Q: Which surface of the target does this binder cover?

A: A helical face of a bacterial four helix bundle protein, where hydrophobic side chains lie among lysines and glutamates. All structures and outcomes here are computed predictions, with no binding measurements behind them.

Q: The target sequence is: MIYNLHMSETKESLEKRLKLFCFEIVKLTRSLPKTEENKIFGRQIIRSASSIGANYAEAVYGQTRQEFLHCMSISRKETNETLYWLEMILFVNPGYNIKINPLLEENKQILKIFISSIKTIHKNNSK

The starting antibody Fv is: VH: EVQLVESGGGLVQPGGSLRLSCAASGFTLSNYYMHWVRQAPGKGLEWVAATHPGEGSTTYADSVKGRFTISADTSKNTAYLQMNSLRAEDTAVYYCAREYGGFSSILFYWGQGTLVTVSS VL: DIQMTQSPSSLSASVGDRVTITCRASQSIGDELAWYQQKPGKAPKLLIYSASILDSGVPSRFSGSRSGTDFTLTISSLQPEDFATYYCQQGYSVATFGQGTKVEIK

This is the structural model for those sequences.
């Protein structure tokens, strides 16, 4: 463990939160009608959503600040991409708003966590 | 940070009424199923009611149907449980709880609870 | 409605014992099951969700498993802080809880 960030979430809490988010994305994609657009969007969102947690897990074991920032930046990017795919899935499946809206909200909260963490590291708050 | 704070519990006579509040913060109430769960002294957990304020749906346990009404005020980010025709068996700690969202109804977030005592 | 049959209703065990608590669902619920720990005067604390996934900060001595509609909470080596009441909850539909299992020190 090279770096600890004091946030509203512990690193273990965030790892599990990201897995749960990905599990709900998988459930969403399984529930969608089998249209071509849903197959394409579903494949994209599974990749991006799973990458959030995978890169965060790698960041946790990073050896340097630069490695940590790199992995965190990837997690942030994948979080933002997942938000895009949720919006697209909602657009083509408007009856899914009850299921998708809380996932959109969670996605935005996760994005804020990564943005805040990256800003804190850039400030060099420890030196 | 998700926080749920119940209030409005107290002592009430049989046949009386009481309104519980669940003040929510850290999330948009209209996007989530909100639940009330109660626990009588020395007893297990009993699900009471649920609402999705955005959808306008409500669901009740058989033991409270016709007596309890769950509602929400999204402008105040607060859920409510109106309890009428109270009985001694309604004596319990009442918790509000929120699902994670999406497809699971597992209750990830809980308030501290508020005690309702129904006795003469 | 989905009935959750939890057993045993209570058990006595010593520190270091392996403790097993079971819940059976009246129909298929997939992995939509949670385990909670509750101590007197406190709200229930989520231990396990999705049948087998530990919540944040839960010690690794806790584990959950599923076989069909049968779900198991295991504490591999009971600690003094584990004396509490445990509940299962199905999350497939309208939430229903098991009746609880009180774990007491022998």
């Amino acid at each position: 463990m090279i770096y600890n960030l004091h946030m509203s979430e512990t690193k273990e809490s965030l790892e599990k939160r990201l897995k749960l988010f990905c599990f709900e994305i998988v459930k969403l994609t399984r529930s969608l009608p089998k249209t071509e657009e849903n197959k394409i969007f579903g494949r994209q969102i599974i990749r991006s959503a799973s990458s959030i947690g995978a890169n965060y897990a790698e960041a946790v074991y990073g050896q340097t600040r630069q490695e940590f920032l790199h992995c965190m930046s990837i997690s942030r990017k994948e979080t933002n991409e997942t938000l895009y795919w949720l919006e697209m899935i909602l657009f083509v499946n408007p009856g899914y708003n009850i299921k998708i809206n809380p996932l959109l909200e969670e996605n935005k909260q996760i994005l804020k966590i990564f943005i805040s963490s990256i800003k804190t590291i850039h400030k060099n708050n420890s030196k | 940070e998700v926080q749920l704070v119940e209030s409005g519990g107290g002592l009430v006579q049989p046949g009386g009424s009481l309104r519980l509040s669940c003040a929510a913060s850290g999330f948009t109430l209209s996007n989530y199923y909100m639940h009330w769960v109660r626990q009588a002294p020395g007893k297990g957990l009993e699900w009471v009611a649920a609402t999705h304020p955005g959808e306008g749906s409500t669901t009740y346990a058989d033991s409270v149907k016709g007596r309890f009404t769950i509602s929400a005020d999204t402008s105040k980010n607060t859920a409510y449980l109106q309890m009428n025709s109270l009985r001694a068996e309604d004596t319990a700690v009442y918790y509000c709880a929120r699902e994670y969202g999406g497809f699971s109804s597992i209750l990830f977030y809980w308030g501290q609870g508020t005690l309702v005592t129904v006795s003469s | 409605d989905i009935q959750m049959t939890q057993s045993p209703s209570s058990l006595s065990a010593s520190v270091g014992d392996r403790v097993t608590i079971t819940c059976r669902a009246s129909q298929s619920i997939g992995d939509e099951l949670a385990w909670y720990q509750q101590k007197p005067g406190k709200a229930p604390k989520l231990l396990i969700y999705s049948a087998s996934i530990l919540d944040s900060g839960v010690p690794s001595r806790f584990s959950g498993s599923r076989s069909g509609t049968d779900f198991t909470l295991t504490i591999s080596s009971l600690q003094p802080e584990d004396f509490a009441t445990y509940y299962c909850q199905q999350g497939y539909s309208v939430a229903t809880f098991g009746q609880g299992t009180k774990v007491e020190i022998k």

How are residues labelled?

A: H: and L: mark the binder's heavy and light chains, and target residues have no prefix. Numbering is sequential along each chain. Each round is compared with the reference, the best design so far.

Q: Should I prioritize aspartate in place of H:Asn31, asparagine in place of H:Tyr32 and histidine in place of H:Tyr100?

A: No, predicted binding falls sharply. In the reference, H:Tyr100 lies against Leu20, Phe21, Glu24 and Glu106, H:Tyr32 covers Pro102 and Glu105, and H:Asn31 hydrogen-bonds to Glu105. The variant cannot be placed reliably, but smaller side chains probably cover less surface, and aspartate may repel Glu105.

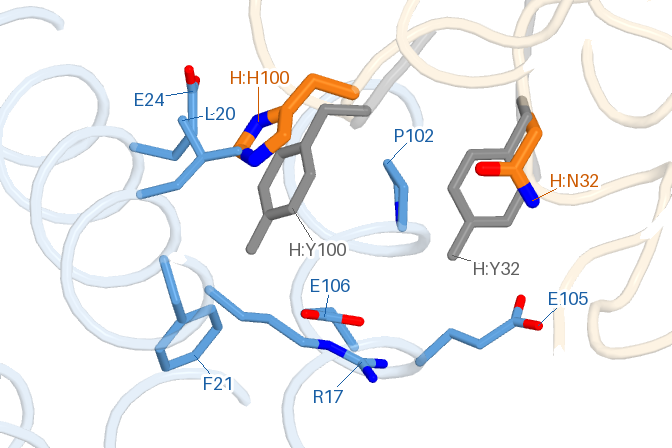
Histidine in place of H:Tyr100 and asparagine in place of H:Tyr32, overlaid on the reference near Leu20 and Pro102, with old side chains gray, new ones orange and target residues blue. Only one of the repeated predictions is pictured each time, with dashes for its possible hydrogen bonds; the text counts only contacts that most of the models share.

Q: Do lysine in place of H:Tyr32, glutamate in place of L:Asp55 and asparagine in place of L:Ser56 give the target a stronger partner?

A: No, a much weaker one is predicted. The swaps remove the ring on Pro102 and may disturb hydrogen bonds from the L:Asp55 backbone to Lys16 and from L:Ser56 to the Ser13 backbone. The new contacts are too uncertain to say.

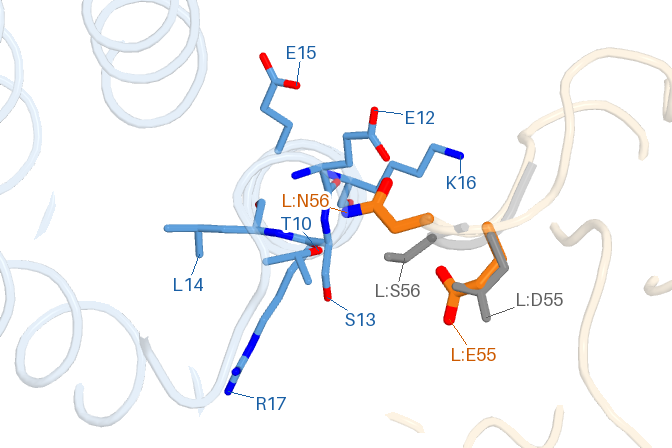
Asparagine in place of L:Ser56 and glutamate in place of L:Asp55, overlaid near Ser13 and Lys16.

Q: Would you expect methionine in place of H:Tyr100, phenylalanine in place of L:Ile53 and aspartate in place of L:Leu54 to loosen the hold?

A: Yes, the modelled hold loosens greatly, leaving no dependable arrangement. In the reference, L:Ile53 meets Phe23 and L:Leu54 grazes Lys16. Methionine lacks the tyrosine's ring and hydroxyl, which may cost packing and the hydrogen bonds to Glu106 and the Phe21 backbone.

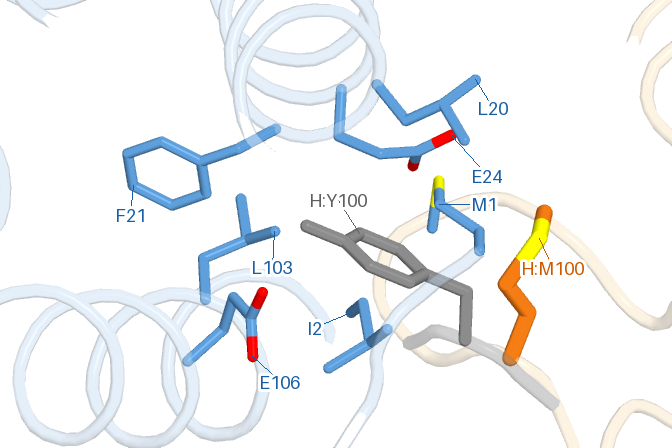
Methionine in place of H:Tyr100, near Leu20, Phe21 and Glu24.

Q: Should I prioritize asparagine in place of L:Asp55?

A: There is no particular reason to, as predicted binding is about the same. The backbone hydrogen bond to Lys16 fades to a glancing touch, and L:Ser56 gains a bond to Ser13. H:Tyr32 loses its bond to Pro102, and H:Tyr100 its packing against Glu106. The starting design remains the reference.

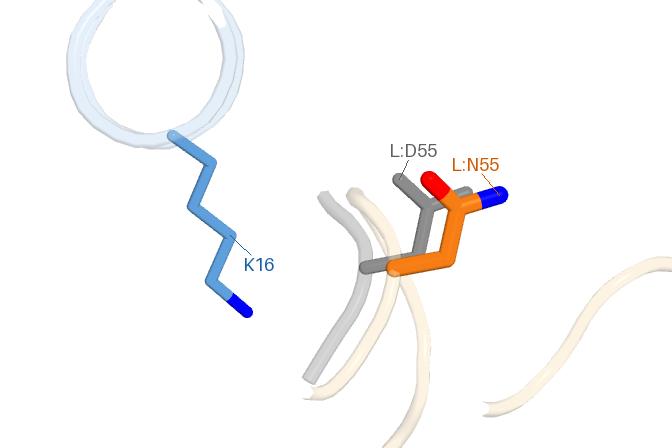
Asparagine in place of L:Asp55, beside Lys16.

Q: Do leucine in place of H:Phe103, phenylalanine in place of L:Ile53 and aspartate in place of L:Tyr92 make a stronger partner?

A: Yes, a stronger one is predicted, and it becomes the reference. Leucine gives up Ser31 and a backbone bond to Glu24 but keeps Lys27, Leu28 and Lys99, whose hydrocarbon portions plausibly suit it. L:Phe53 still meets Phe23, now joined by L:Ser50, while H:Thr28 and H:Tyr32 gain hydrogen bonds to Glu105. Some packing against Ser13, Asn101 and Glu106 goes. Neither L:Tyr92 nor L:Asp92 makes lasting contact, and no single swap can take the credit.

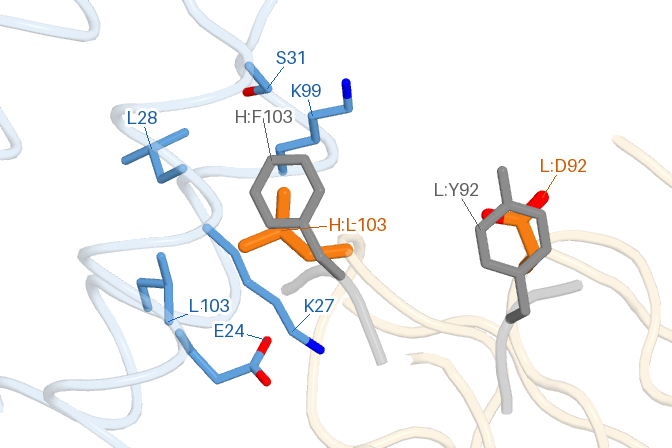
Leucine in place of H:Phe103 and aspartate in place of L:Tyr92, with Lys27, Leu28 and Lys99.

Q: Would glutamate in place of H:Tyr100, arginine in place of L:Phe53 and threonine in place of L:Asp55 loosen the hold?

A: Yes, the computed hold is far looser. Charges replace the rings lying on Leu20, Glu24 and Phe23, and the backbone bond to Lys16 may shift. No clear binding position emerges, but glutamate beside Glu24 is a likely liability.

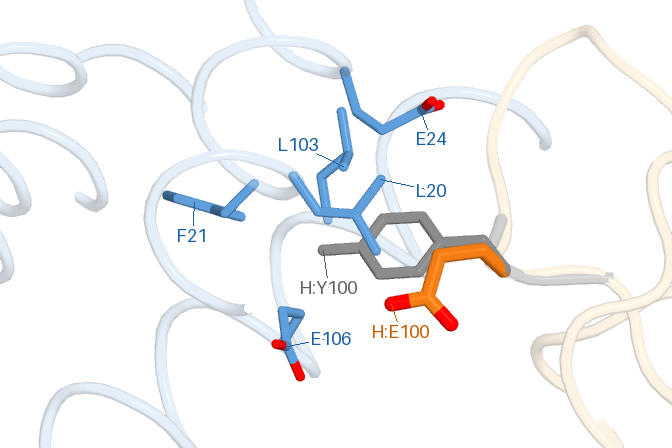
Glutamate in place of H:Tyr100, overlaid near Leu20 and Glu24.

Q: Should aspartate in place of H:Tyr100 and valine in place of L:Ser50 be a priority?

A: No, predicted binding drops steeply. The complex is too uncertain to show how valine meets Phe23, the serine's neighbor. Every replacement of H:Tyr100 so far accompanies a large loss, suggesting that Leu20 and Glu24 favor its broad ring, though other swaps always come along.

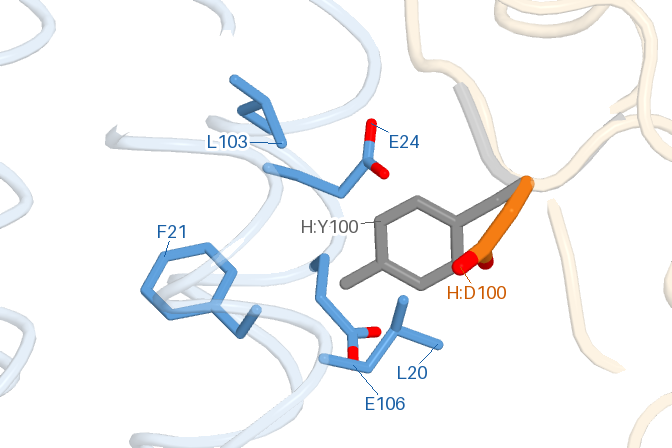
Aspartate in place of H:Tyr100, overlaid near Leu20 and Glu24.

Q: Could you check whether asparagine in place of H:Tyr32, alanine in place of L:Asp55 and histidine in place of L:Ser56 give a stronger partner?

A: They give a far weaker predicted partner, with no trustworthy placement. Both light-chain positions adjoin Lys16 in the reference. Asparagine is probably too short to cover Pro102 and bond to Glu105 as tyrosine does, and, like lysine earlier, it has no ring.

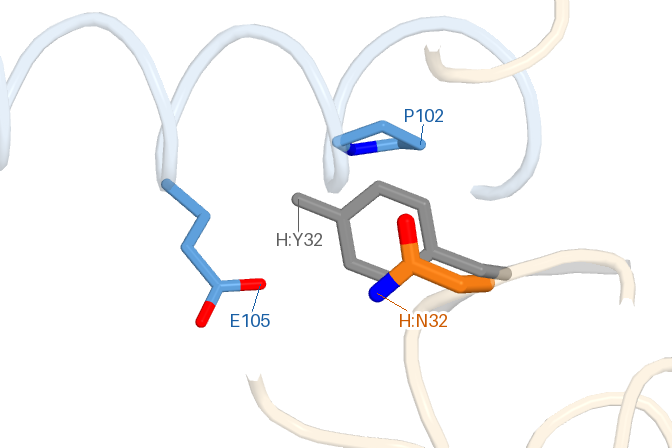
Asparagine in place of H:Tyr32, overlaid near Pro102 and Glu105.

Q: Would you expect histidine in place of H:Phe27 and glutamate in place of H:Leu103 to loosen the hold?

A: Yes, it is expected to loosen severely. H:Phe27 only brushes Glu105, whereas H:Leu103 nestles among Lys27, Leu28 and Lys99. The new contacts are unresolved. Lysines might seem to invite an acid, but their carbon stems and Leu28 may form a greasy patch that disfavors charge.

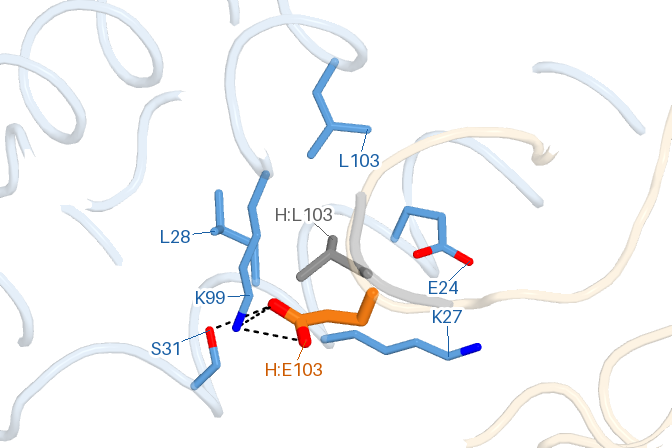
Glutamate in place of H:Leu103, near Lys27, Leu28 and Lys99.

Q: Should I prioritize proline in place of L:Ala95?

A: Yes, predicted binding rises, and the swap joins the reference. Neither residue touches the target steadily, so contacts do not explain the gain. Proline restricts the backbone and might steady its loop.

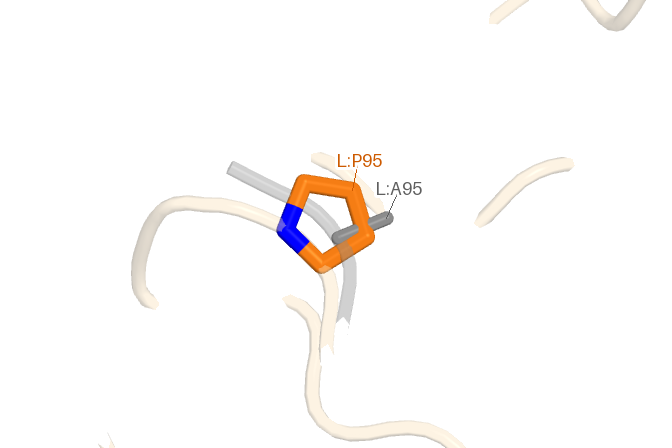
Proline in place of L:Ala95, with no target residue close enough to draw.

Q: Do leucine in place of H:Phe27 and aspartate in place of H:Leu103 make a stronger partner?

A: No, the predicted partner is much weaker, and its position is unclear. H:Phe27 again has little contact with Glu105 to lose. Aspartate, like glutamate, probably cannot replace leucine's nonpolar packing around Leu28, although neither acid is tried alone.

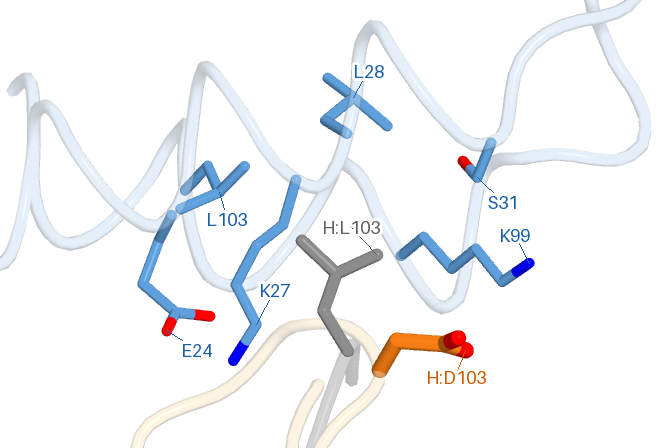
Aspartate in place of H:Leu103, overlaid near Lys27, Leu28 and Lys99.

Q: Would alanine in place of H:Gly102 and asparagine in place of L:Asp55 loosen the hold?

A: No, the modelled hold tightens, and both swaps enter the reference. Glycine only skims Ile98, Lys99 and Pro102, while alanine rests against Ile98 and Lys99. The touch on Lys16 stays faint, and H:Asn31 loses its bond to Glu105. Since L:Asn55 alone changes little in the starting design, alanine's added methyl group is the likelier cause.

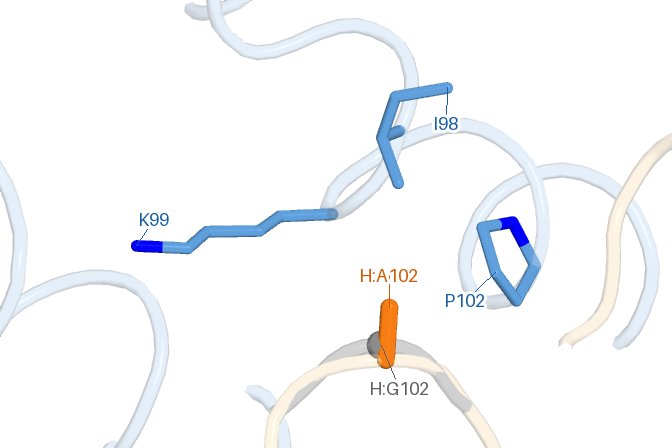
Alanine in place of H:Gly102, near Ile98, Lys99 and Pro102.

Q: Should I prioritize serine in place of H:Asn31 and arginine in place of H:Glu55?

A: No, computed binding falls a long way. The original residues lean on Asn101 and Ile98, respectively. Serine may be too short or arginine too bulky, but without a reliable complex these are guesses.

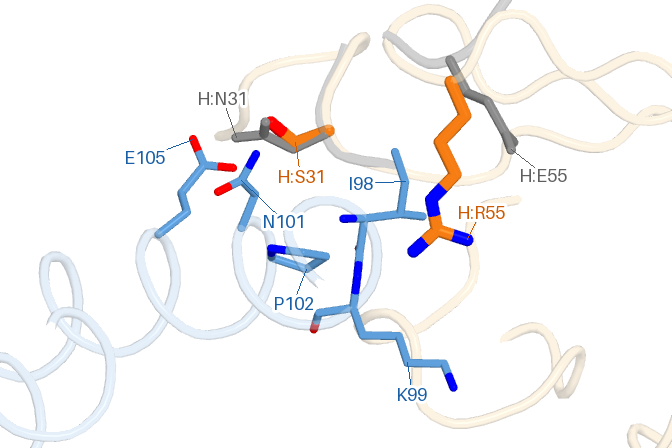
Serine in place of H:Asn31 and arginine in place of H:Glu55, overlaid near Ile98 and Asn101.

Q: Do glycine in place of H:Ala102 and tyrosine in place of L:Asp92 give the target a stronger partner?

A: No, a far weaker one is predicted. Alanine's packing against Ile98 and Lys99 gives way to faint contacts, and H:Leu103 loses Leu28, although H:Asn31 regains its bond to Glu105. This fits a role for the methyl group. L:Tyr92 makes no steady contact but could matter indirectly.

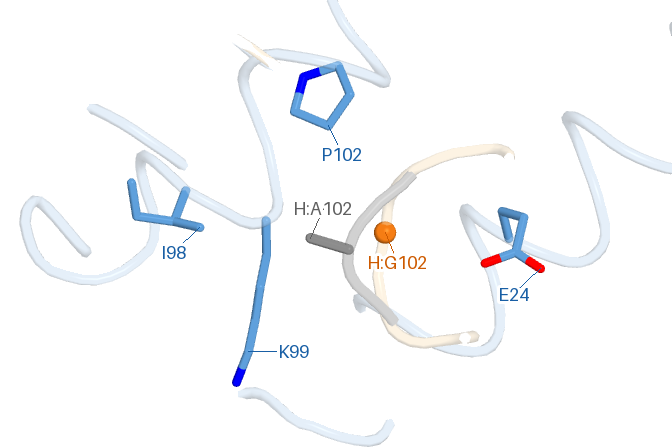
Glycine in place of H:Ala102, near Glu24, Ile98 and Lys99.

Q: Which design comes out best overall?

A: The one carrying H:Ala102, H:Leu103, L:Phe53, L:Asn55, L:Asp92 and L:Pro95. It is predicted to bind far better than the start, with a confidently modelled interface.

Its sequence is: VH: EVQLVESGGGLVQPGGSLRLSCAASGFTLSNYYMHWVRQAPGKGLEWVAATHPGEGSTTYADSVKGRFTISADTSKNTAYLQMNSLRAEDTAVYYCAREYGALSSILFYWGQGTLVTVSS VL: DIQMTQSPSSLSASVGDRVTITCRASQSIGDELAWYQQKPGKAPKLLIYSASFLNSGVPSRFSGSRSGTDFTLTISSLQPEDFATYYCQQGDSVPTFGQGTKVEIK

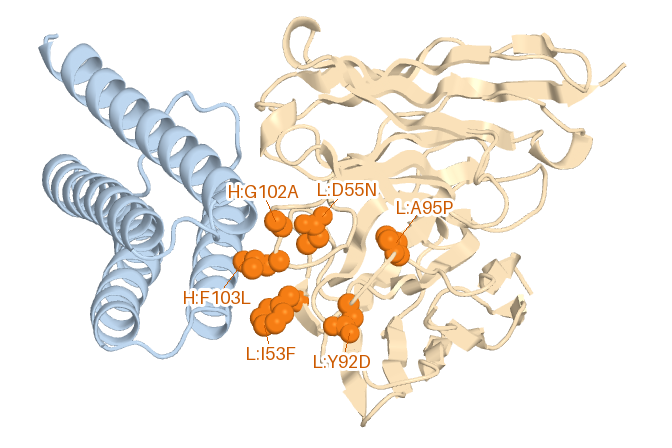
The final complex, with the target pale blue, the binder pale orange and the changed side chains as orange spheres.

Q: What does this target want from a binder?

A: The predictions favor aromatic rings at H:Tyr100, against Leu20 and Glu24, and at H:Tyr32, over Pro102 and hydrogen-bonded to Glu105. They favor a small nonpolar side chain at H:Ala102 and a larger one at H:Leu103, together covering Ile98, Lys99, Lys27 and Leu28. Around these, H:Thr28 bonds to Glu105 and L:Glu32 forms a salt bridge with Lys27, though neither is varied, while L:Pro95 helps without steady contact.

They disfavor replacing either tyrosine, putting an acid in place of H:Leu103, or pairing serine in place of H:Asn31 with arginine in place of H:Glu55. Those warnings all rest on combined swaps, so each position's share remains an inference.